# Redesigning a nanobody against a four helix bundle protein

The target is a four helix bundle protein from a Planctomycetota bacterium.

Target sequence: MASDGFRGLMVWQRSMDAAELVHSLSRSFPKDELYGMVSQLRRASTSVPMNIAEGYKRRRYKKDYVKFLIMAHGSEAEMETALELCVRFKYVDAERGSKLIAEYDEIGRMLSSLIDKIDGA

Starting nanobody, numbered sequentially like the target: EVQLVESGGGLVQPGGSLRLSCAASGGDFSTGLMGWFRQAPGKEREFVAAILWRIDMGAYADSVKGRFTISADNSKNTAYLQMNSLKPEDTAVYYCAKRSEGEWADWGQGTLVTVSS

A model of the two together, with the target as the first chain:
Amino acid sequence: MASDGFRGLMVWQRSMDAAELVHSLSRSFPKDELYGMVSQLRRASTSVPMNIAEGYKRRRYKKDYVKFLIMAHGSEAEMETALELCVRFKYVDAERGSKLIAEYDEIGRMLSSLIDKIDGA
Amino acid sequence: EVQLVESGGGLVQPGGSLRLSCAASGGDFSTGLMGWFRQAPGKEREFVAAILWRIDMGAYADSVKGRFTISADNSKNTAYLQMNSLKPEDTAVYYCAKRSEGEWADWGQGTLVTVSS
Repeated sequence: MASDGFRGLMVWQRSMDAAELVHSLSRSFPKDELYGMVSQLRRASTSVPMNIAEGYKRRRYKKDYVKFLIMAHGSEAEMETALELCVRFKYVDAERGSKLIAEYDEIGRMLSSLIDKIDGA
Repeated sequence: EVQLVESGGGLVQPGGSLRLSCAASGGDFSTGLMGWFRQAPGKEREFVAAILWRIDMGAYADSVKGRFTISADNSKNTAYLQMNSLKPEDTAVYYCAKRSEGEWADWGQGTLVTVSS
């Protein structure tokens, strides 16, 4: 099951898991953030795996695959910044925030590695 | 496929504590999300807490935040829900579940928690 196309990519799986944790985490944010920080987090976190999947489906053309992986990487970077703001706003404590930021940083490193492999091939 | 078995439910007075366990076997259960849900009589199943196993990070429903703590012990393939300051409205059957392929796909049989004086 995990080996089926883009679903077999570890970076896709980890970004999906992270997005779902973000969804659960943001349920407890202040209600006045529903259309602010909550919306931003949910949009950026889902964008990461969506761009990975789209790039994978276009992978016959290396530059298309790379283009979407770069977009996923951009959304990953957006998540790191947004989560840092959540810590500063005290929506997430520093310990939990740093764990999730580090997970997104690792997802970003996986995206860079994949892009390098595609460009270097 | 992951098999999940809950334990630790019981009768407890308001203000009391319980620790639920969810033992996992079969399949790959050390990755992804594990969660706890509960269902009171006549109500829909509701989210309680989830843990992203790999980074040991939990998230909680508003109604239990500050009172419940989710954790995992990889050496025992077990997730835990420490429930403190229990209230009558916490009375429910508690289910653990494993997330796979975008769904809560594997569920335990449930363990009953009754909070009553």

All the structures and binding effects described here are computed predictions, not measurements.

## D56S and G58K

In the nanobody's CDR2, D56 and G58 make backbone hydrogen bonds to the target's K99 and R96, respectively. Replacing both is expected to hurt badly, leaving the starting design as the template. The variant has no reliable docked position. Removing an acid and adding a lysine beside basic target residues may be the trouble, though the replacements cannot be judged separately.

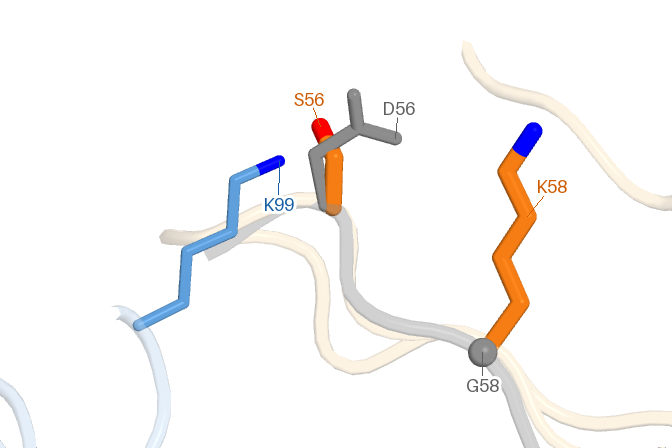
G58K and D56S near target K99, with old side chains gray, new ones orange and target residues blue. Throughout, dashed lines are the polar contacts of just the one model drawn; the text goes by what most predictions agree on, which may be fewer bonds.

## A59G and G102K

A59 in CDR2 rests against target S24 and L25, while G102 in CDR3 only grazes target E20. A large loss of binding is expected from the pair, and no convincing complex emerges. Either the missing methyl group or a long side chain in place of glycine could be responsible.

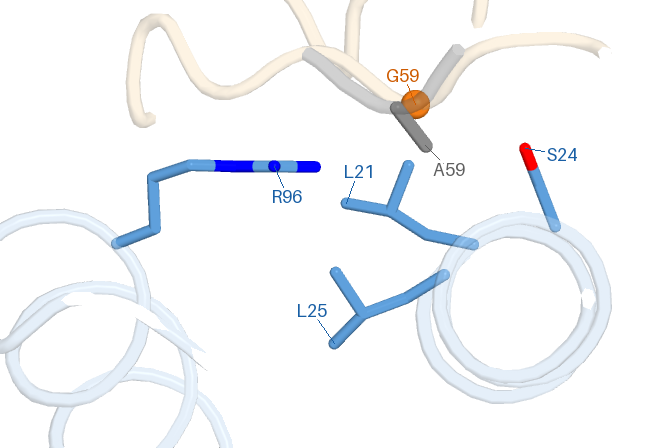
A59G beside target L21, S24, L25 and R96.

## M57F and R99F

M57 in CDR2 sits among target L21, L25, R96 and L100. R99 in CDR3 forms a salt bridge with target E20. Making both phenylalanine is expected to help greatly, and this variant becomes the template.

F57 keeps the methionine's partners, with a rigid ring that plausibly suits the leucine-rich patch. F99 gives up the salt bridge but lies across target M16, D17 and E20, and the nanobody's W104 now hydrogen bonds to E20. Broader packing probably outweighs the lost charge pair.

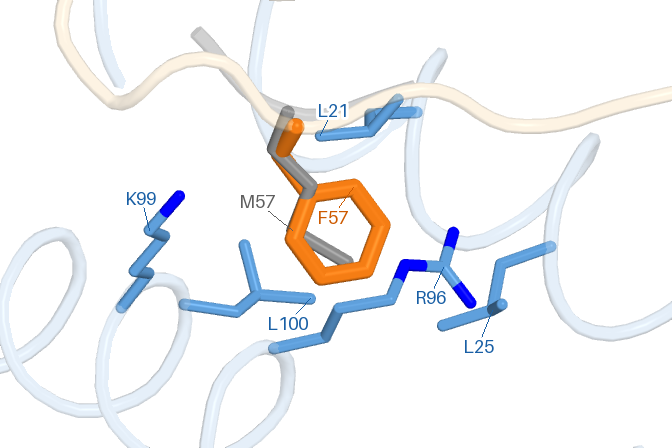
M57F among target L21, L25, R96, K99 and L100.

## L33R

L33 in CDR1 nestles against target D17, E20 and L21. Arginine here is expected to hurt severely, so leucine stays. The nanobody no longer docks with any certainty. Despite the nearby acids, the site probably needs a compact nonpolar group against L21 and the carbon portions of those acidic side chains.

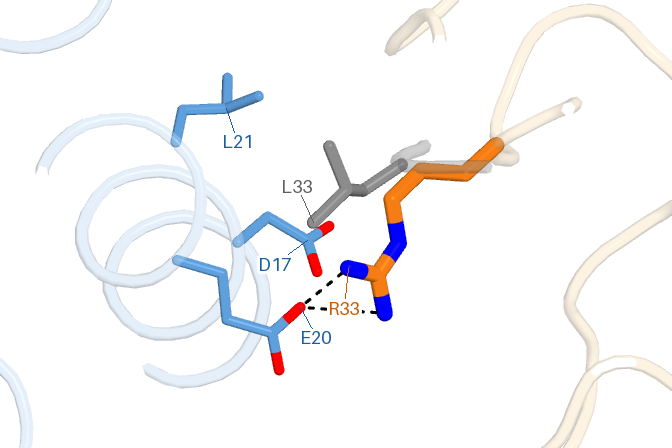
L33R with target D17, E20 and L21.

## S100T and E101R

In CDR3, S100 has no lasting contact with the target, and E101 just brushes target S3, R7, W12 and Q13. Together these replacements are expected to help, and both join the template.

R101 forms a salt bridge with target D4 and a hydrogen bond to the backbone of target R7, while T100 remains uninvolved. The charge reversal is the likelier cause, although it is not tested alone.

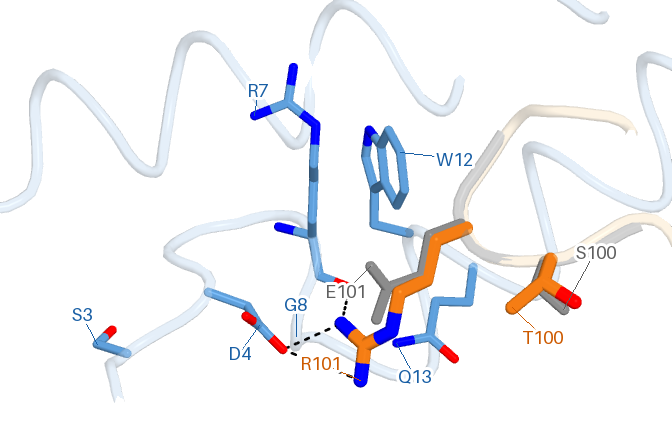
E101R and S100T near target D4, R7, W12 and Q13.

## E103R

The nanobody's own E103, in CDR3, makes no steady contact with the target. Reversing its charge is expected to make little difference, and the template keeps glutamate. The arginine finds no partner either, which likely explains the indifference.

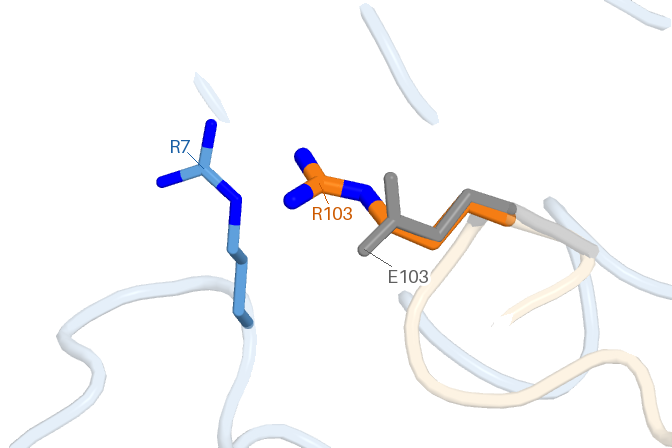
Nanobody E103R near target R7.

## L33I and F99W

Nanobody L33 and F99 share target D17 and E20, with L33 also reaching L21 and F99 reaching M16. These conservative-looking replacements are expected to hurt a great deal, and the variant cannot be placed reliably. Isoleucine branches nearer the backbone and tryptophan is bulkier, so either could spoil a close fit.

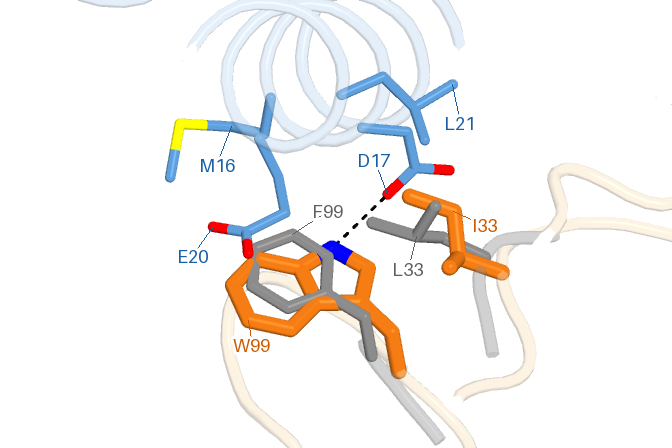
L33I and F99W with target M16, D17, E20 and L21.

## L33Y

Here tyrosine alone replaces the leucine that meets target D17, E20 and L21. It is expected to hurt, and is not kept. Y33 retains those neighbors and adds hydrogen bonds to E20 and the L21 backbone, but the nanobody's W104 loses its bond to E20. The larger, more polar residue may disturb as much as it adds.

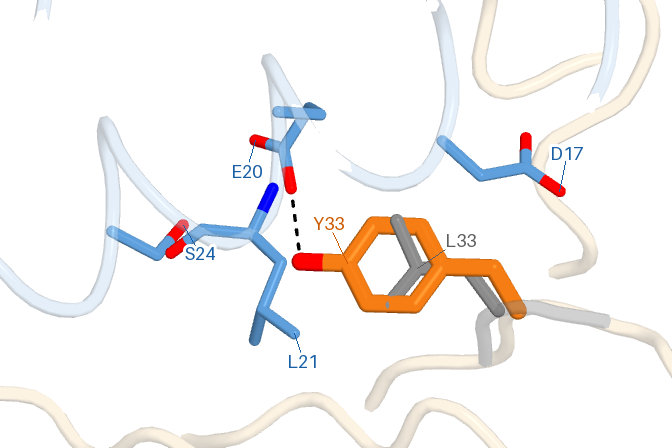
L33Y beside target D17, E20, L21 and S24.

## F99G

This replacement removes the nanobody ring that covers target M16, D17 and E20. Expect it to hurt substantially. G99 makes no steady contact, and farther away, nanobody A59 loses target S24 and L25 while framework F47 loses target R27. The ring seems to help seat the whole nanobody.

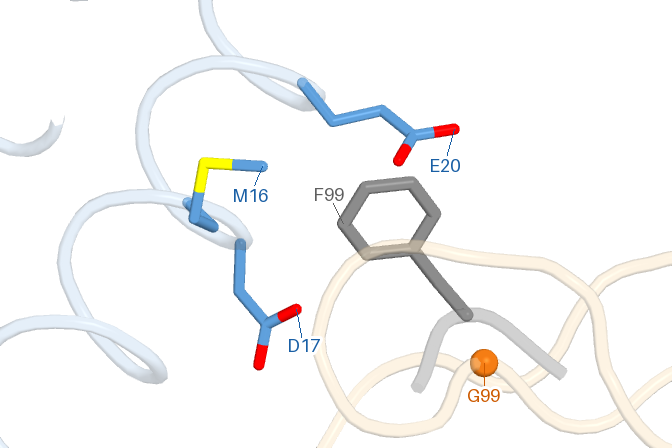
F99G with target M16, D17 and E20.

## R54L and D56K

R54 in CDR2 forms a salt bridge with target E103, but also lies against the like-charged target R14. D56 now only skims target K99. Changing both is expected to hurt heavily, and yields no dependable complex. Any relief from repulsion by R14 may be outweighed by losing the salt bridge, or by placing lysine near lysine.

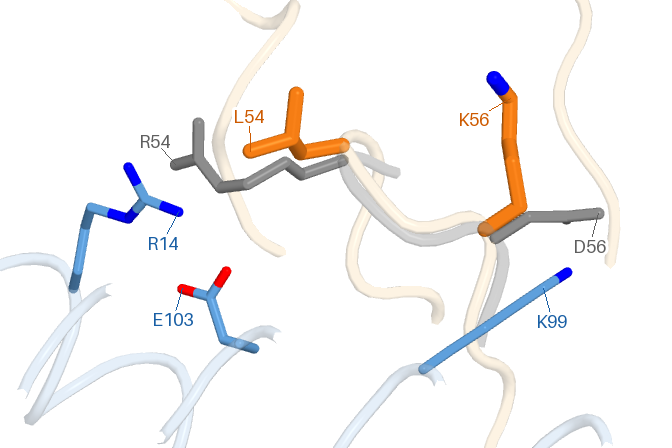
R54L and D56K near target R14, K99 and E103.

## F99H

Histidine puts a smaller, polar ring where nanobody F99 meets target M16, D17 and E20. The change is expected to hurt, so phenylalanine remains. H99 hydrogen bonds to D17 but loses the broad packing, suggesting that nonpolar coverage is worth more here than a polar bond.

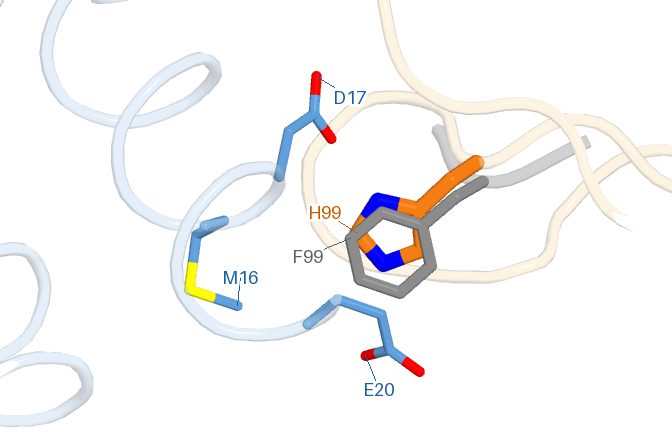
F99H beside target M16, D17 and E20.

## G102S

In the current template, CDR3's G102 lightly touches target W12 and M16. Even a residue as small as serine is expected to hurt considerably. S102 still grazes M16, while neighboring R101 settles against W12 and loses its hydrogen bond to the target's R7 backbone. The contacts hardly explain so large an effect; the loop may need a conformation that favors glycine.

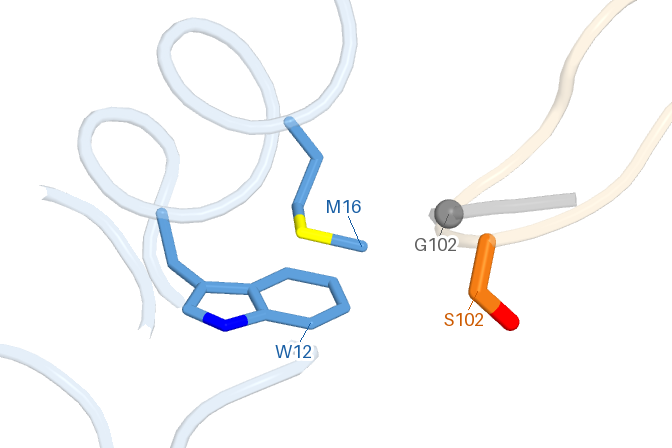
G102S near target W12 and M16.

## I55N and F57Y

In CDR2, I55 leans on target K99, L100 and E103, and F57 on target L21, L25, R96 and L100. The prediction is that these replacements hurt greatly, with no trustworthy binding position. Both bring polar groups to a leucine-rich surface, where shedding water probably goes unrewarded.

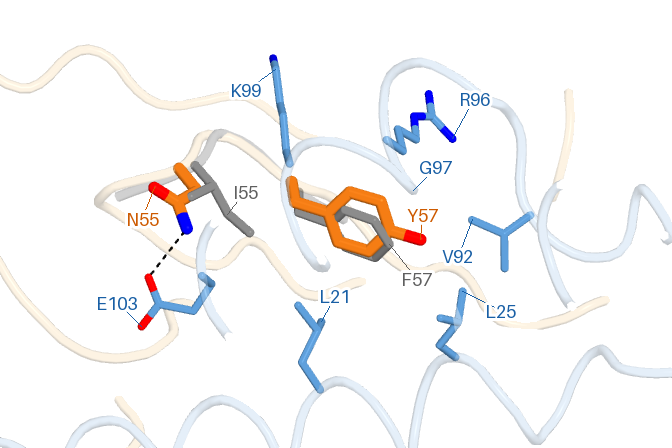
F57Y and I55N with target L21, L25, R96, K99 and E103.

## F57V and F99I

Branched aliphatic residues replace nanobody F57, on the target's leucine patch, and F99, over target M16, D17 and E20. This is expected to hurt markedly. V57 touches target K99 but loses L25 and L100, I99 holds only E20, and R101 loses its links to target D4 and R7. Hydrophobicity without enough reach appears insufficient.

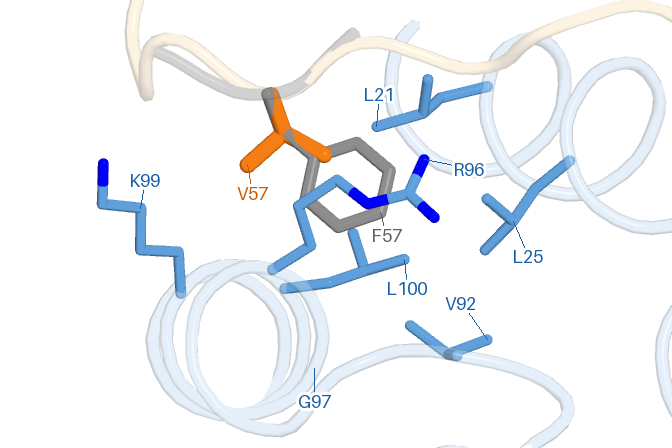
F57V among target L21, L25, R96, K99 and L100.

## W53L

W53 lies in CDR2 but has no persistent target contact. Leucine in its place is expected to help, and enters the template. L53 makes no steady contact either, and neighboring L52 loses its touch on target E103. The contacts do not explain the gain, which might come from the loop's own shape.

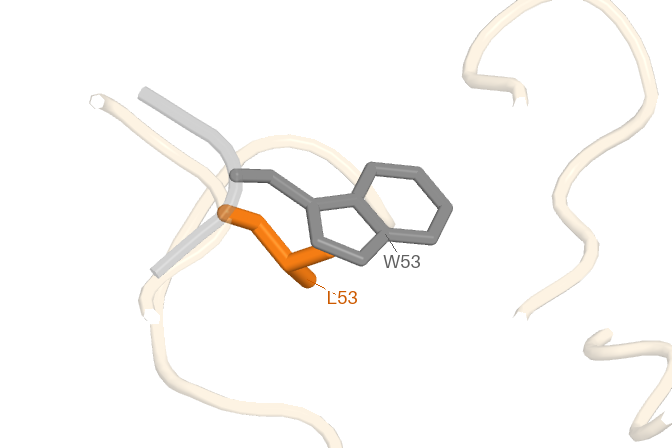
W53L, with no target residue close enough to draw.

## L52I and G58S

Nanobody L52 rests on target L21, and G58 hydrogen bonds through its backbone to target R96. The pair is expected to hurt sharply and is set aside. Both contacts survive, and D56 gains a salt bridge to target K99, but nanobody I55 lets go of target K99 and L100. A shift in CDR2 may be costing useful packing.

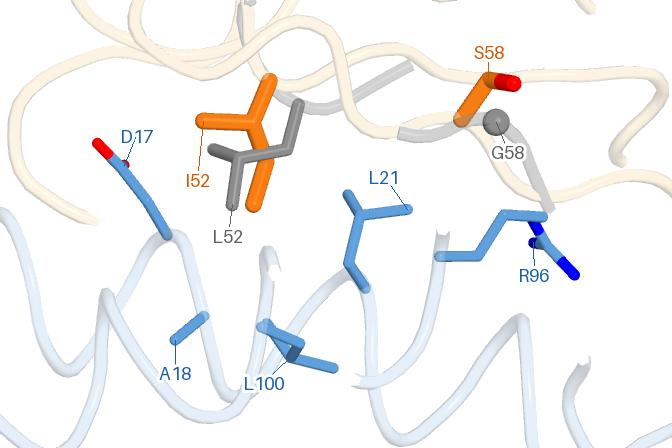
L52I and G58S near target D17, L21, R96 and L100.

## G32I and F99L

The backbone of G32 in CDR1 hydrogen bonds to target D17, which nanobody F99 also touches, along with M16 and E20. Replacing both is expected to do major harm, and the docking becomes uncertain. Isoleucine may crowd a close backbone approach, while leucine lacks the ring's flat face.

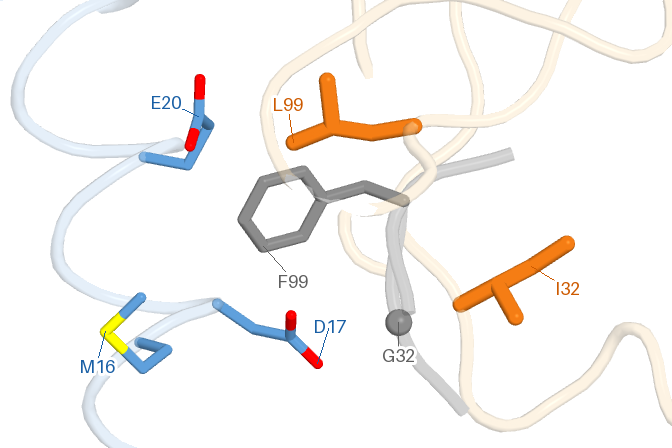
F99L and G32I with target M16, D17 and E20.

## F99A and R101L

Nanobody F99 spans target M16, D17 and E20, while R101 pairs with target D4 and touches Q13. These replacements are expected to hurt badly. L101 finds target W12 and Q13 and makes a backbone hydrogen bond to D17, but the salt bridge is gone and A99 has no stable contact. As with glycine at 99, the missing ring could account for much of the loss.

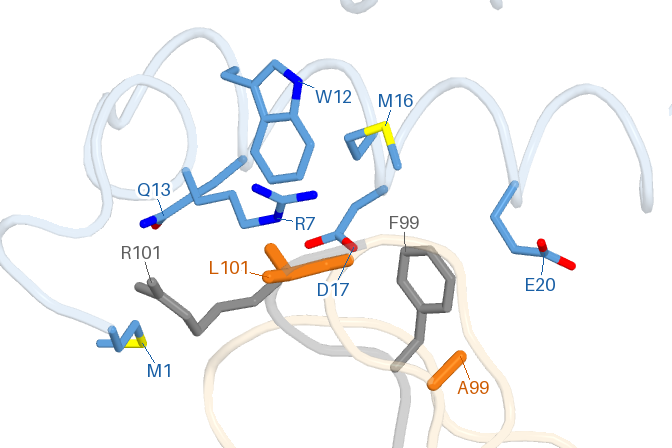
R101L and F99A near target W12, Q13, M16, D17 and E20.

## F57M and F99K

Nanobody F57, against target L21, L25, R96 and L100, returns to methionine, and F99, over target M16, D17 and E20, becomes basic again. The combination is expected to hurt strongly, so the template stands. M57 keeps the ring's partners, and the new lysine forms a salt bridge with E20 but misses M16 and D17. Nanobody L33 and F47 also lose packing. Once more, a charge pair seems a poor substitute for a ring.

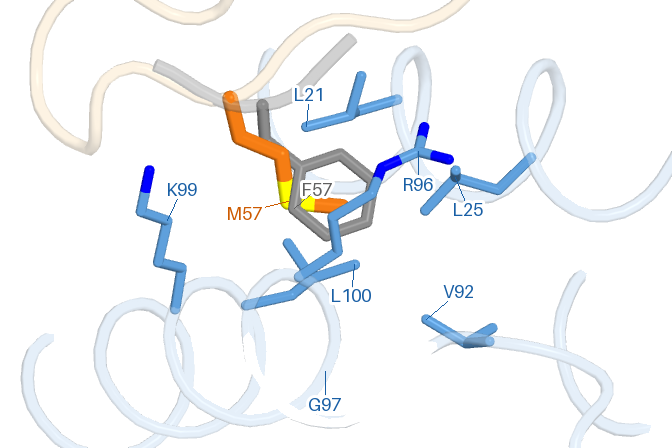
F57M among target L21, L25, R96, K99 and L100.

## The resulting design

The best design carries W53L, M57F, R99F, S100T and E101R. It is predicted to bind far better than the start, with a confidently modelled interface.

Final sequence: EVQLVESGGGLVQPGGSLRLSCAASGGDFSTGLMGWFRQAPGKEREFVAAILLRIDFGAYADSVKGRFTISADNSKNTAYLQMNSLKPEDTAVYYCAKFTRGEWADWGQGTLVTVSS

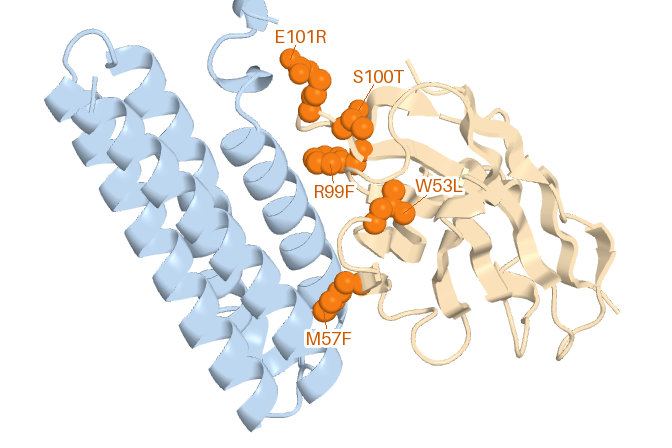
The final complex, with the target pale blue, the nanobody pale orange and changed side chains as orange spheres.

## What this target wants

The predictions favor nonpolar side chains of particular shapes on the target's helices. Nanobody F99 covers target M16, D17 and E20, with L33 alongside reaching L21. F57, I55 and L52 cover the patch formed by target L21, L25 and L100, while A59 and F47 meet S24. Single replacements directly support F99 and L33; the case for F57 rests on paired changes.

Polar contacts surround this core in the model. Nanobody R101 pairs with target D4, R54 with target E103, and D62 with target K31. W104 hydrogen bonds to target E20, and K65 to target S28. The predictions also favor keeping glycine at 102 and, less certainly, at 32 and 58, and prefer leucine to tryptophan at 53.

Avoid shrinking the rings at 57 and 99, adding polar groups over the leucine patch, or putting basic residues at 33 or 99 just because target acids are near. On this surface, a new hydrogen bond or salt bridge is not expected to repay lost packing.